# Design review: a minibinder against Csm2

The site on the CRISPR system Cms protein Csm2 from Bacillaceae poses a problem of mixed chemistry. Prolines, a leucine and tyrosine rings form a largely nonpolar helical surface, with arginines, glutamates and amide side chains close beside it. A binder has to cover the nonpolar part without cutting the polar groups off from water and leaving them unpaired.

Target sequence: MSNAVLKSDYLKNGYFDENMKPKKEIYIEWAQYIADEFAKQGVTRAALRRFYGQVKGLQPLLKNENLFMEHKHRLYPINPLANYQYNREENGLPYIFVQFFEKNLKEAEKSHLHFQAFIDHFQSIIAYFRGK

Starting minibinder, 74 residues: LSEEAKEAIIAEYNRELAEKGITEVKEQFHLFDRVFRRYVAENGDGSLTEDELEAMLDNLFVYAYEEGYLPGLQ

The predicted pose of the binder on its target:
Amino acid sequence: MSNAVLKSDYLKNGYFDENMKPKKEIYIEWAQYIADEFAKQGVTRAALRRFYGQVKGLQPLLKNENLFMEHKHRLYPINPLANYQYNREENGLPYIFVQFFEKNLKEAEKSHLHFQAFIDHFQSIIAYFRGK
Amino acid sequence: LSEEAKEAIIAEYNRELAEKGITEVKEQFHLFDRVFRRYVAENGDGSLTEDELEAMLDNLFVYAYEEGYLPGLQ
């Protein structure tokens, strides 16, 4: 069983550059890195799509800053859900899956733009994912 | 799952949790999974795929967490 952890510089300084534009890394280098690590550690495409669905399904409630401020608490159960999947008796997801959500949801809860950046990052990860 | 089914599953989970004296977080997750799967096996028509069951379980967990029905995990 692997005790792999995500690189310490993953998501360093958040999703946005000094001009508040989304970093290229959330679409390319970081997305490829996560996709490769997830495949290596046995995260399945089905699990990725289920969790993406949980996050994406919140988008109508988080689509502008006023709605985001009202509904951002709906993001909070995703960390426990990831932890639940890590702790399953059989077919548990790897620890880096929990770590991924801990790091990303910490950013995504900051504003509706951070949430949108998380959606973009997650979608890019799925696009690069080559696992089963 | 209907609201009645969700409430029944969560009630049975909490009853067994207390009855068996389960305190370890990992064992609580295992119990939640087992109670859900048992309920579906006993009350469903057997037509759900494993992927459908996993999605239903994820949704039930989120529902229970949001409602505050998982005291040992919250």

All structures and outcomes here are computed predictions, and no affinity is measured.

The starting binder uses its second and third helices. Helix 2 lies along target Asn83, Tyr84 and the stretch from Asn87 to Glu89. Helix 3 sets nonpolar side chains against target Pro77, Pro80, Leu81 and Tyr84, and acids against target Arg50, Arg74 and Arg88. Each design is made from the best one so far, the incumbent, and is compared with it.

## The proline patch and the flank of target Tyr84

The first design changes binder Asp33 to Leu on helix 2, with Val62 to Ala and Tyr65 to Trp on helix 3. Predicted affinity falls. The complex cannot be modelled reliably, so the new contacts are unknown. Leucine cannot keep the salt bridge from Asp33 to target Arg88, which is one plausible cost, but this design does not separate the substitutions.

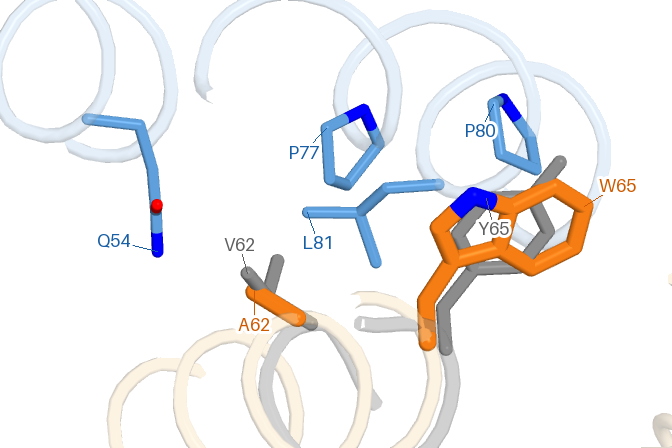
Binder Tyr65 to Trp and Val62 to Ala near target Gln54, Pro77, Pro80 and Leu81, with old side chains gray, new ones orange and target residues blue. The close-ups each come from a single predicted structure, whose polar contacts are dashed; the discussion ignores those that don't recur across predictions.

Binder Tyr65 to Trp on its own leaves the modelled interaction about the same. Either ring rests on target Pro77 and Pro80. Aromatic faces pair well with proline rings, and the larger indole seems to add little here. The starting binder remains the incumbent.

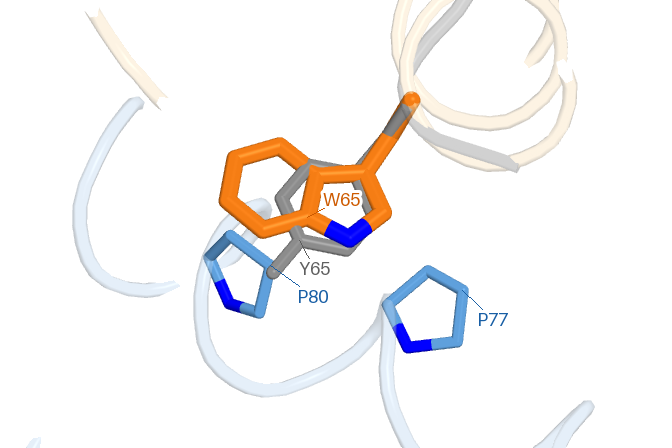
Binder Tyr65 to Trp beside target Pro77 and Pro80.

The next design combines binder Phe29 to Met on helix 2, Leu48 to Glu in a loop, and Tyr65 to Trp. The modelled interaction gets stronger. Met29 keeps the phenylalanine's contacts with target Tyr84 and Asn87 but gives up Asn83, and binder Phe32 now reaches Tyr84. Glu48, like the leucine before it, has no lasting contact with the target, and Trp65 stays on the prolines.

A more flexible residue at position 29 may let helix 2 settle against the target tyrosine, although the gain cannot be assigned to any one substitution. All three pass into the new incumbent.

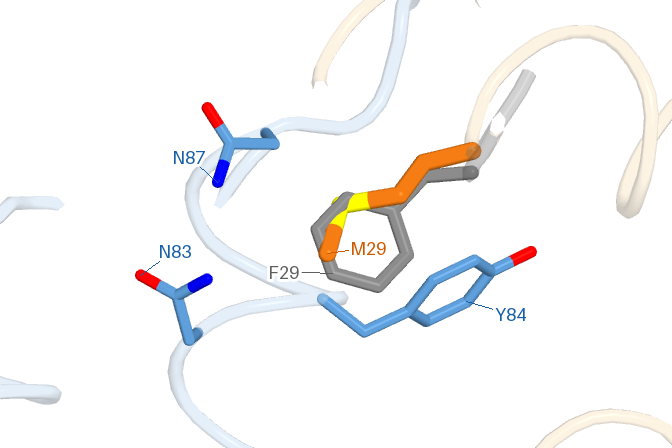
Binder Phe29 to Met with target Asn83, Tyr84 and Asn87.

## Helix 3 across target Arg50 and Leu81

Changing binder Ala55 to Asp leaves predicted affinity essentially level, and the substitution is not kept. Both side chains only graze target Arg50. An acid near an arginine offers a possible salt bridge, but none forms in this model.

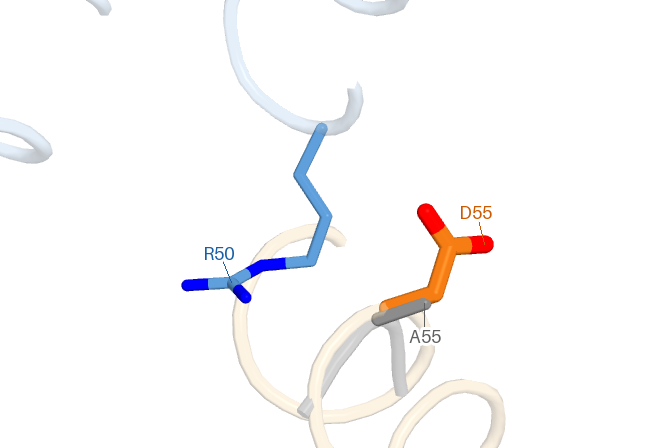
Binder Ala55 to Asp near target Arg50.

Binder Val62 to Ala, this time alone, is predicted to impair binding severely. In the incumbent the valine sits against target Leu81, whereas with alanine the binder has no dependable placement. The branched side chain probably fills a nonpolar space that a methyl group cannot. The same loss may have contributed to the first design's result.

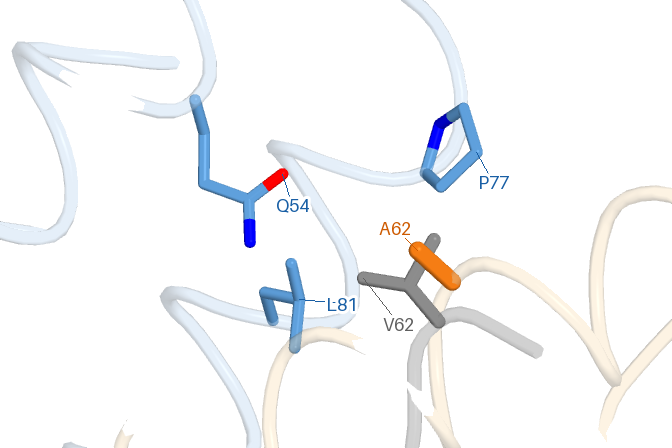
Binder Val62 to Ala with target Gln54, Pro77 and Leu81.

Binder His30 to Thr on helix 2 comes together with Asp58 to Thr and Val62 to Tyr on helix 3, and the modelled interaction gets weaker. The resulting structure is too uncertain to read, so only the old contacts offer guidance. His30 hydrogen-bonds to the backbone of target Asn87 and Glu89, while Asp58 pairs with target Arg50, hydrogen-bonds to Gln85 and touches Leu81. Threonine has neither the histidine's reach nor the aspartate's charge, and tyrosine may be too large for the valine's place. Any of these could be responsible.

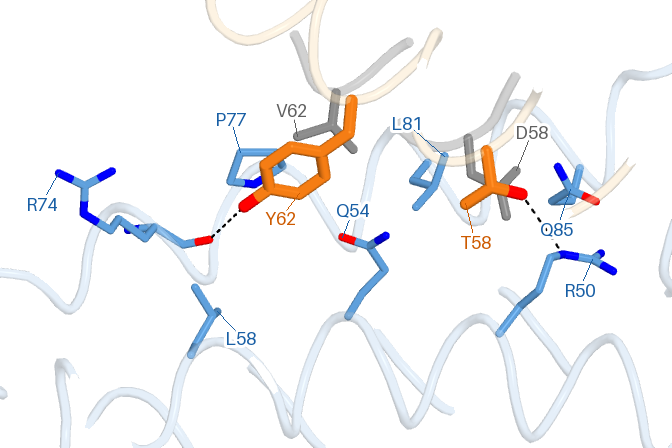
Binder Asp58 to Thr and Val62 to Tyr among target Arg50, Gln54, Leu58, Arg74, Pro77, Leu81 and Gln85.

## Helix 2 against target Tyr84 and Asn87

With binder Met29 to Ala, predicted affinity rises. Alanine still touches target Tyr84 and Asn87, and the differences appear elsewhere. Binder Lys26 gains a hydrogen bond to target Asn87, Val62 meets target Pro77, and Trp65 extends to target Tyr76. The salt bridge between binder Arg34 and target Glu89 is lost.

Because contacts change on both helices, the likely explanation is that less bulk at position 29 lets the whole binder seat more favorably. This design becomes the incumbent.

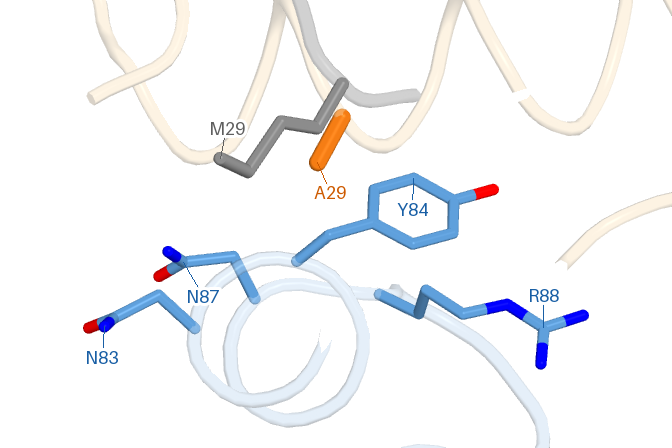
Binder Met29 to Ala with target Asn83, Tyr84, Asn87 and Arg88.

Binder Lys26 to Ile makes the modelled interaction much weaker. Isoleucine still lies against target Asn87, but its side chain cannot donate the lysine's hydrogen bond. This suggests that the target amide needs a polar partner here, and that covering it with hydrocarbon is a poor replacement.

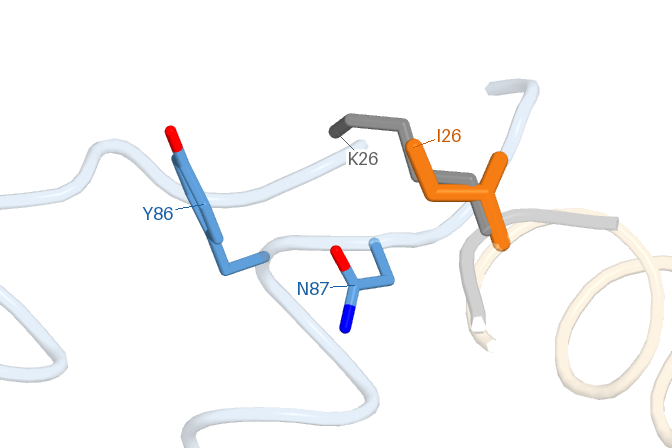
Binder Lys26 to Ile beside target Tyr86 and Asn87.

When the substitution is binder Phe32 to Met, predicted affinity falls sharply. Methionine maintains contact with target Tyr84, and binder Val25 newly touches target Asn87. However, binder Lys26 and His30 lose their hydrogen bonds to that asparagine, and Trp65 leaves target Tyr76. The rigid phenyl ring appears to hold the binder in an orientation that a flexible chain does not sustain, even one that touches the same residue.

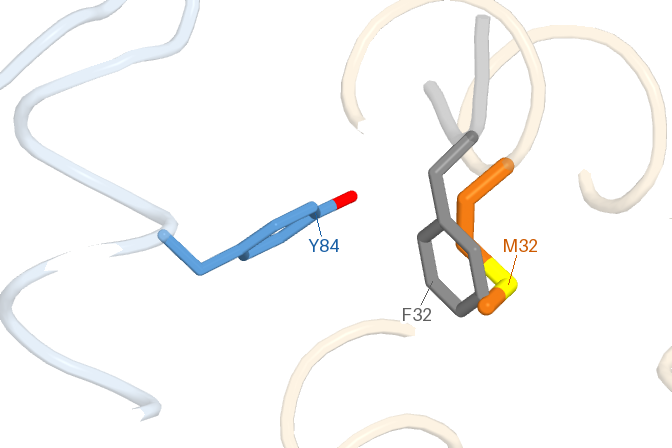
Binder Phe32 to Met against target Tyr84.

## Around target Arg50 and Arg88

A design with binder Arg37 to Met on helix 2, plus Glu54 to Ile and Asn59 to Ser on helix 3, is expected to hurt binding greatly. Met37 removes a positive charge from beside target Arg88, which in principle relieves repulsion. Ile54 stays against target Arg50 but forfeits the glutamate's salt bridges to Arg50 and Arg88 and its hydrogen bond to target Asn91. Ser59 only brushes target Gln54, where asparagine makes a hydrogen bond.

Elsewhere, binder Arg34 regains its pairing with target Glu89, and Lys26 loses its hydrogen bond to target Asn87. Removal of the acid is a likely cause of the decline, though it is not isolated here.

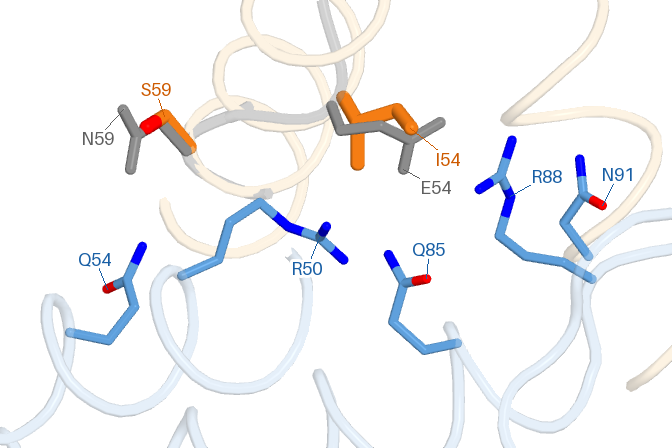
Binder Glu54 to Ile and Asn59 to Ser with target Arg50, Gln54, Gln85, Arg88 and Asn91.

Binder Glu54 to Arg alone gives a far weaker modelled interaction. The new side chain still contacts target Arg50, but it brings positive charge close to both Arg50 and Arg88, where the glutamate supplies a countercharge. The hydrogen bond from binder Lys26 to target Asn87 also disappears, as does the contact of Trp65 with target Tyr76. Both replacements at position 54 are consistent with a need for negative charge.

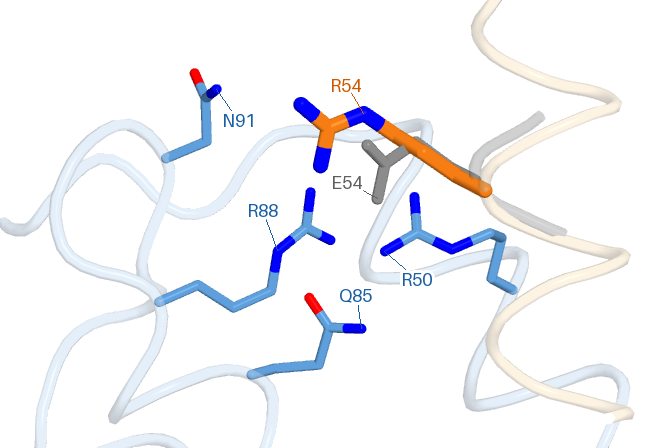
Binder Glu54 to Arg with target Arg50, Gln85, Arg88 and Asn91.

## The binder's tail and the target loop

Binder Leu73 to Phe, in the loop at the C terminus, is predicted to improve binding. Leucine makes no consistent contact with the target, while phenylalanine lies against target Tyr84, joining binder Ala29, Phe32, Leu57 and Phe61. The added ring probably covers more of the tyrosine without disturbing the existing contacts. Phe73 is carried forward in the new incumbent.

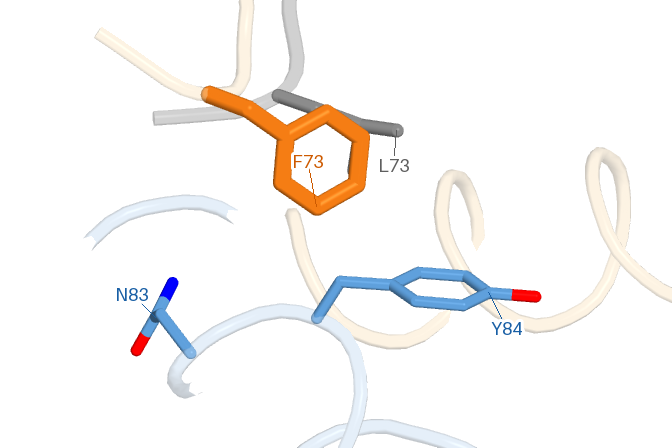
Binder Leu73 to Phe near target Asn83 and Tyr84.

On helix 2, binder Asp33 to Glu lowers predicted affinity. The salt bridge to target Arg88 survives, but binder Glu54 loses its hydrogen bond to target Asn91. Since both binder acids engage Arg88, an extra methylene in one may shift the arrangement around the other. Length seems to matter here as well as charge.

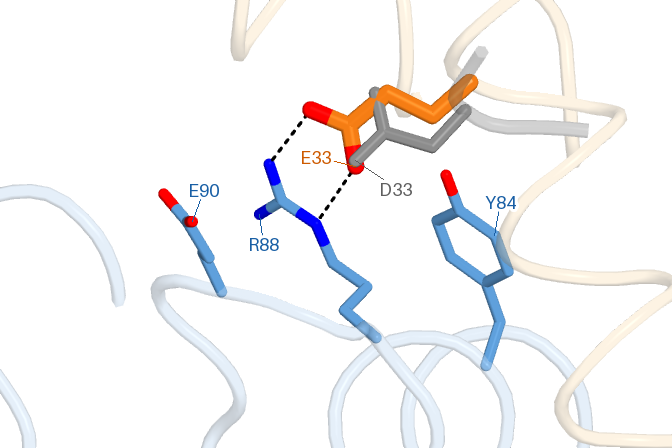
Binder Asp33 to Glu with target Tyr84, Arg88 and Glu90.

The modelled interaction gets weaker with binder His30 to Gln. Histidine lies against target Arg88 and Glu89 and hydrogen-bonds to the backbone of Asn87 and Glu89. Glutamine retains only the packing against Glu89, and the bond from binder Glu54 to target Asn91 is again absent. Although glutamine can form hydrogen bonds, its flexible chain apparently fits this loop less well than the imidazole ring.

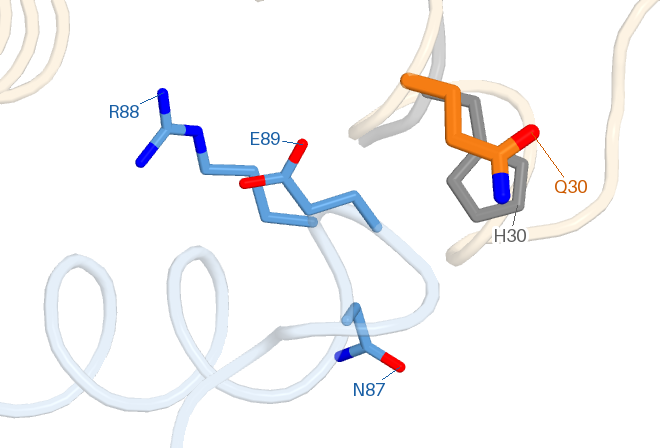
Binder His30 to Gln beside target Asn87, Arg88 and Glu89.

Combining binder Gln28 to Glu, His30 to Gln and Asp33 to Glu, all on helix 2, is expected to hurt binding. Neither residue at position 28 engages the target steadily. Gln30 now hydrogen-bonds to target Glu89 as well as touching it, and Glu33 pairs with target Arg88. Still missing are the histidine's bond to target Asn87 and that of Glu54 to target Asn91. The result agrees with the separate substitutions at positions 30 and 33 and says little about position 28.

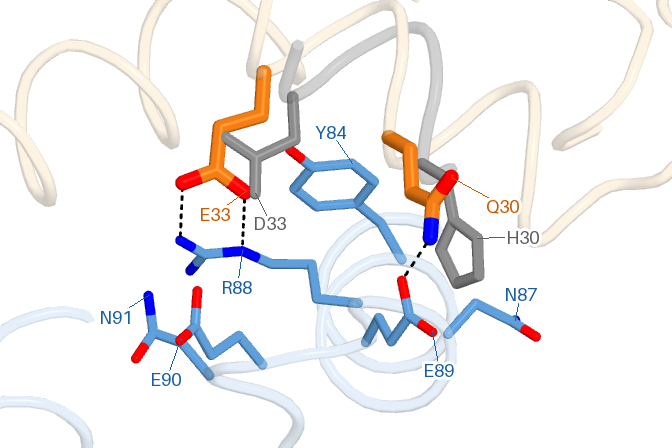
Binder His30 to Gln and Asp33 to Glu with target Tyr84, Asn87, Arg88, Glu89, Glu90 and Asn91.

Back in the tail, binder Phe73 to Asn is predicted to impair binding. The small polar side chain gives up the contact with target Tyr84 and finds no stable alternative. Of leucine, asparagine and phenylalanine, only the aromatic residue stays on the tyrosine, which supports ring packing as the source of its advantage.

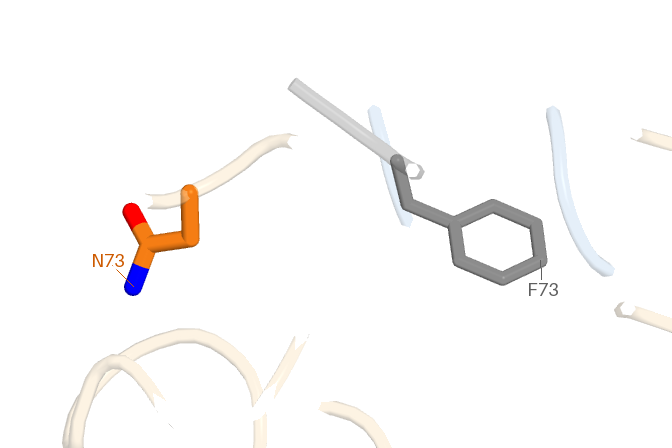
Binder Phe73 to Asn, with the old binder superimposed on the new pose and no target residue near enough to draw.

Binder His30 to Gln is joined by Asp51 to Glu and Ala55 to Asp on helix 3, and predicted affinity falls. Gln30 touches target Glu89 without the histidine's backbone hydrogen bonds. Either acid at position 51 scarcely reaches target Ala46, and Asp55 makes fuller contact with target Arg50 than alanine does, though still without a salt bridge. Loss of the histidine, unfavorable on its own, is the simplest explanation.

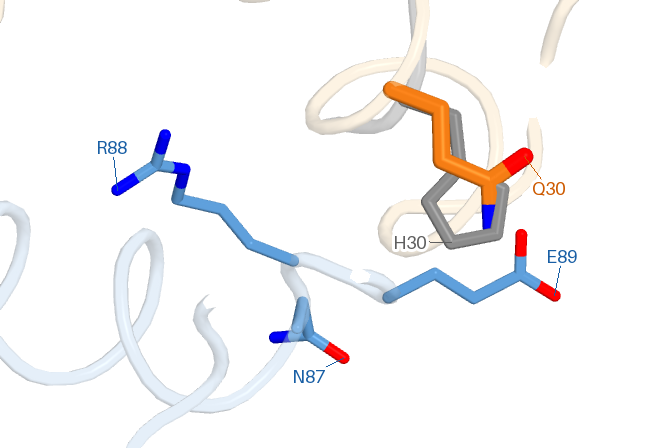
Binder His30 to Gln with target Asn87, Arg88 and Glu89.

## The whole interface

The best design is the incumbent produced by Leu73 to Phe, and its predicted binding is far stronger than that of the starting binder. It carries Phe29 to Ala, Leu48 to Glu, Tyr65 to Trp and Leu73 to Phe, and its interface is modelled with confidence.

Final sequence: LSEEAKEAIIAEYNRELAEKGITEVKEQAHLFDRVFRRYVAENGDGSETEDELEAMLDNLFVYAWEEGYLPGFQ

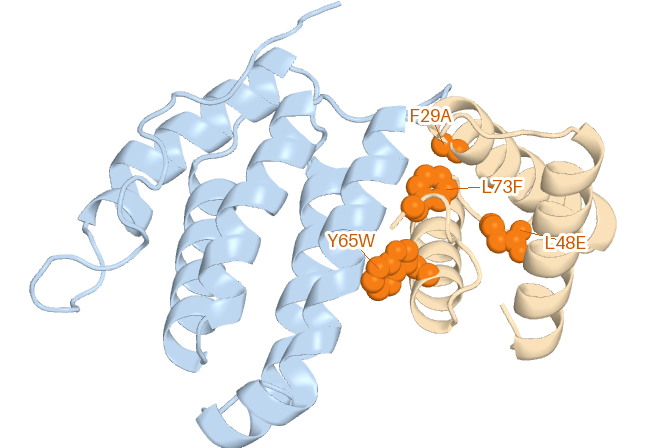
The final complex, with the target pale blue, the binder pale orange and side chains that differ from the start shown as orange spheres.

The predictions favor a nonpolar cluster around target Tyr84, with aromatic rings at binder positions 32 and 73 and a small residue at 29. Binder Leu57 and Phe61 belong to this cluster but are untested. Beside target Pro77 and Leu81, valine is preferred at position 62. An aromatic residue at 65 covers the target prolines, although neither Trp65 nor Glu48 has a demonstrated benefit of its own.

Around that cluster, the models favor polar groups of specific length and shape: binder Lys26 for target Asn87, His30 for the target loop backbone, Asp33 for target Arg88, and Glu54 between target Arg50 and Arg88. Binder Asp58, Asn59 and Glu66 also have polar partners, but their individual contributions are unknown.

The largest predicted penalties from single substitutions mark what to avoid in the binder: shrinking Val62, removing the ring at 32, making position 26 nonpolar and reversing the charge at 54. Even conservative exchanges at positions 30 and 33 are expected to weaken binding.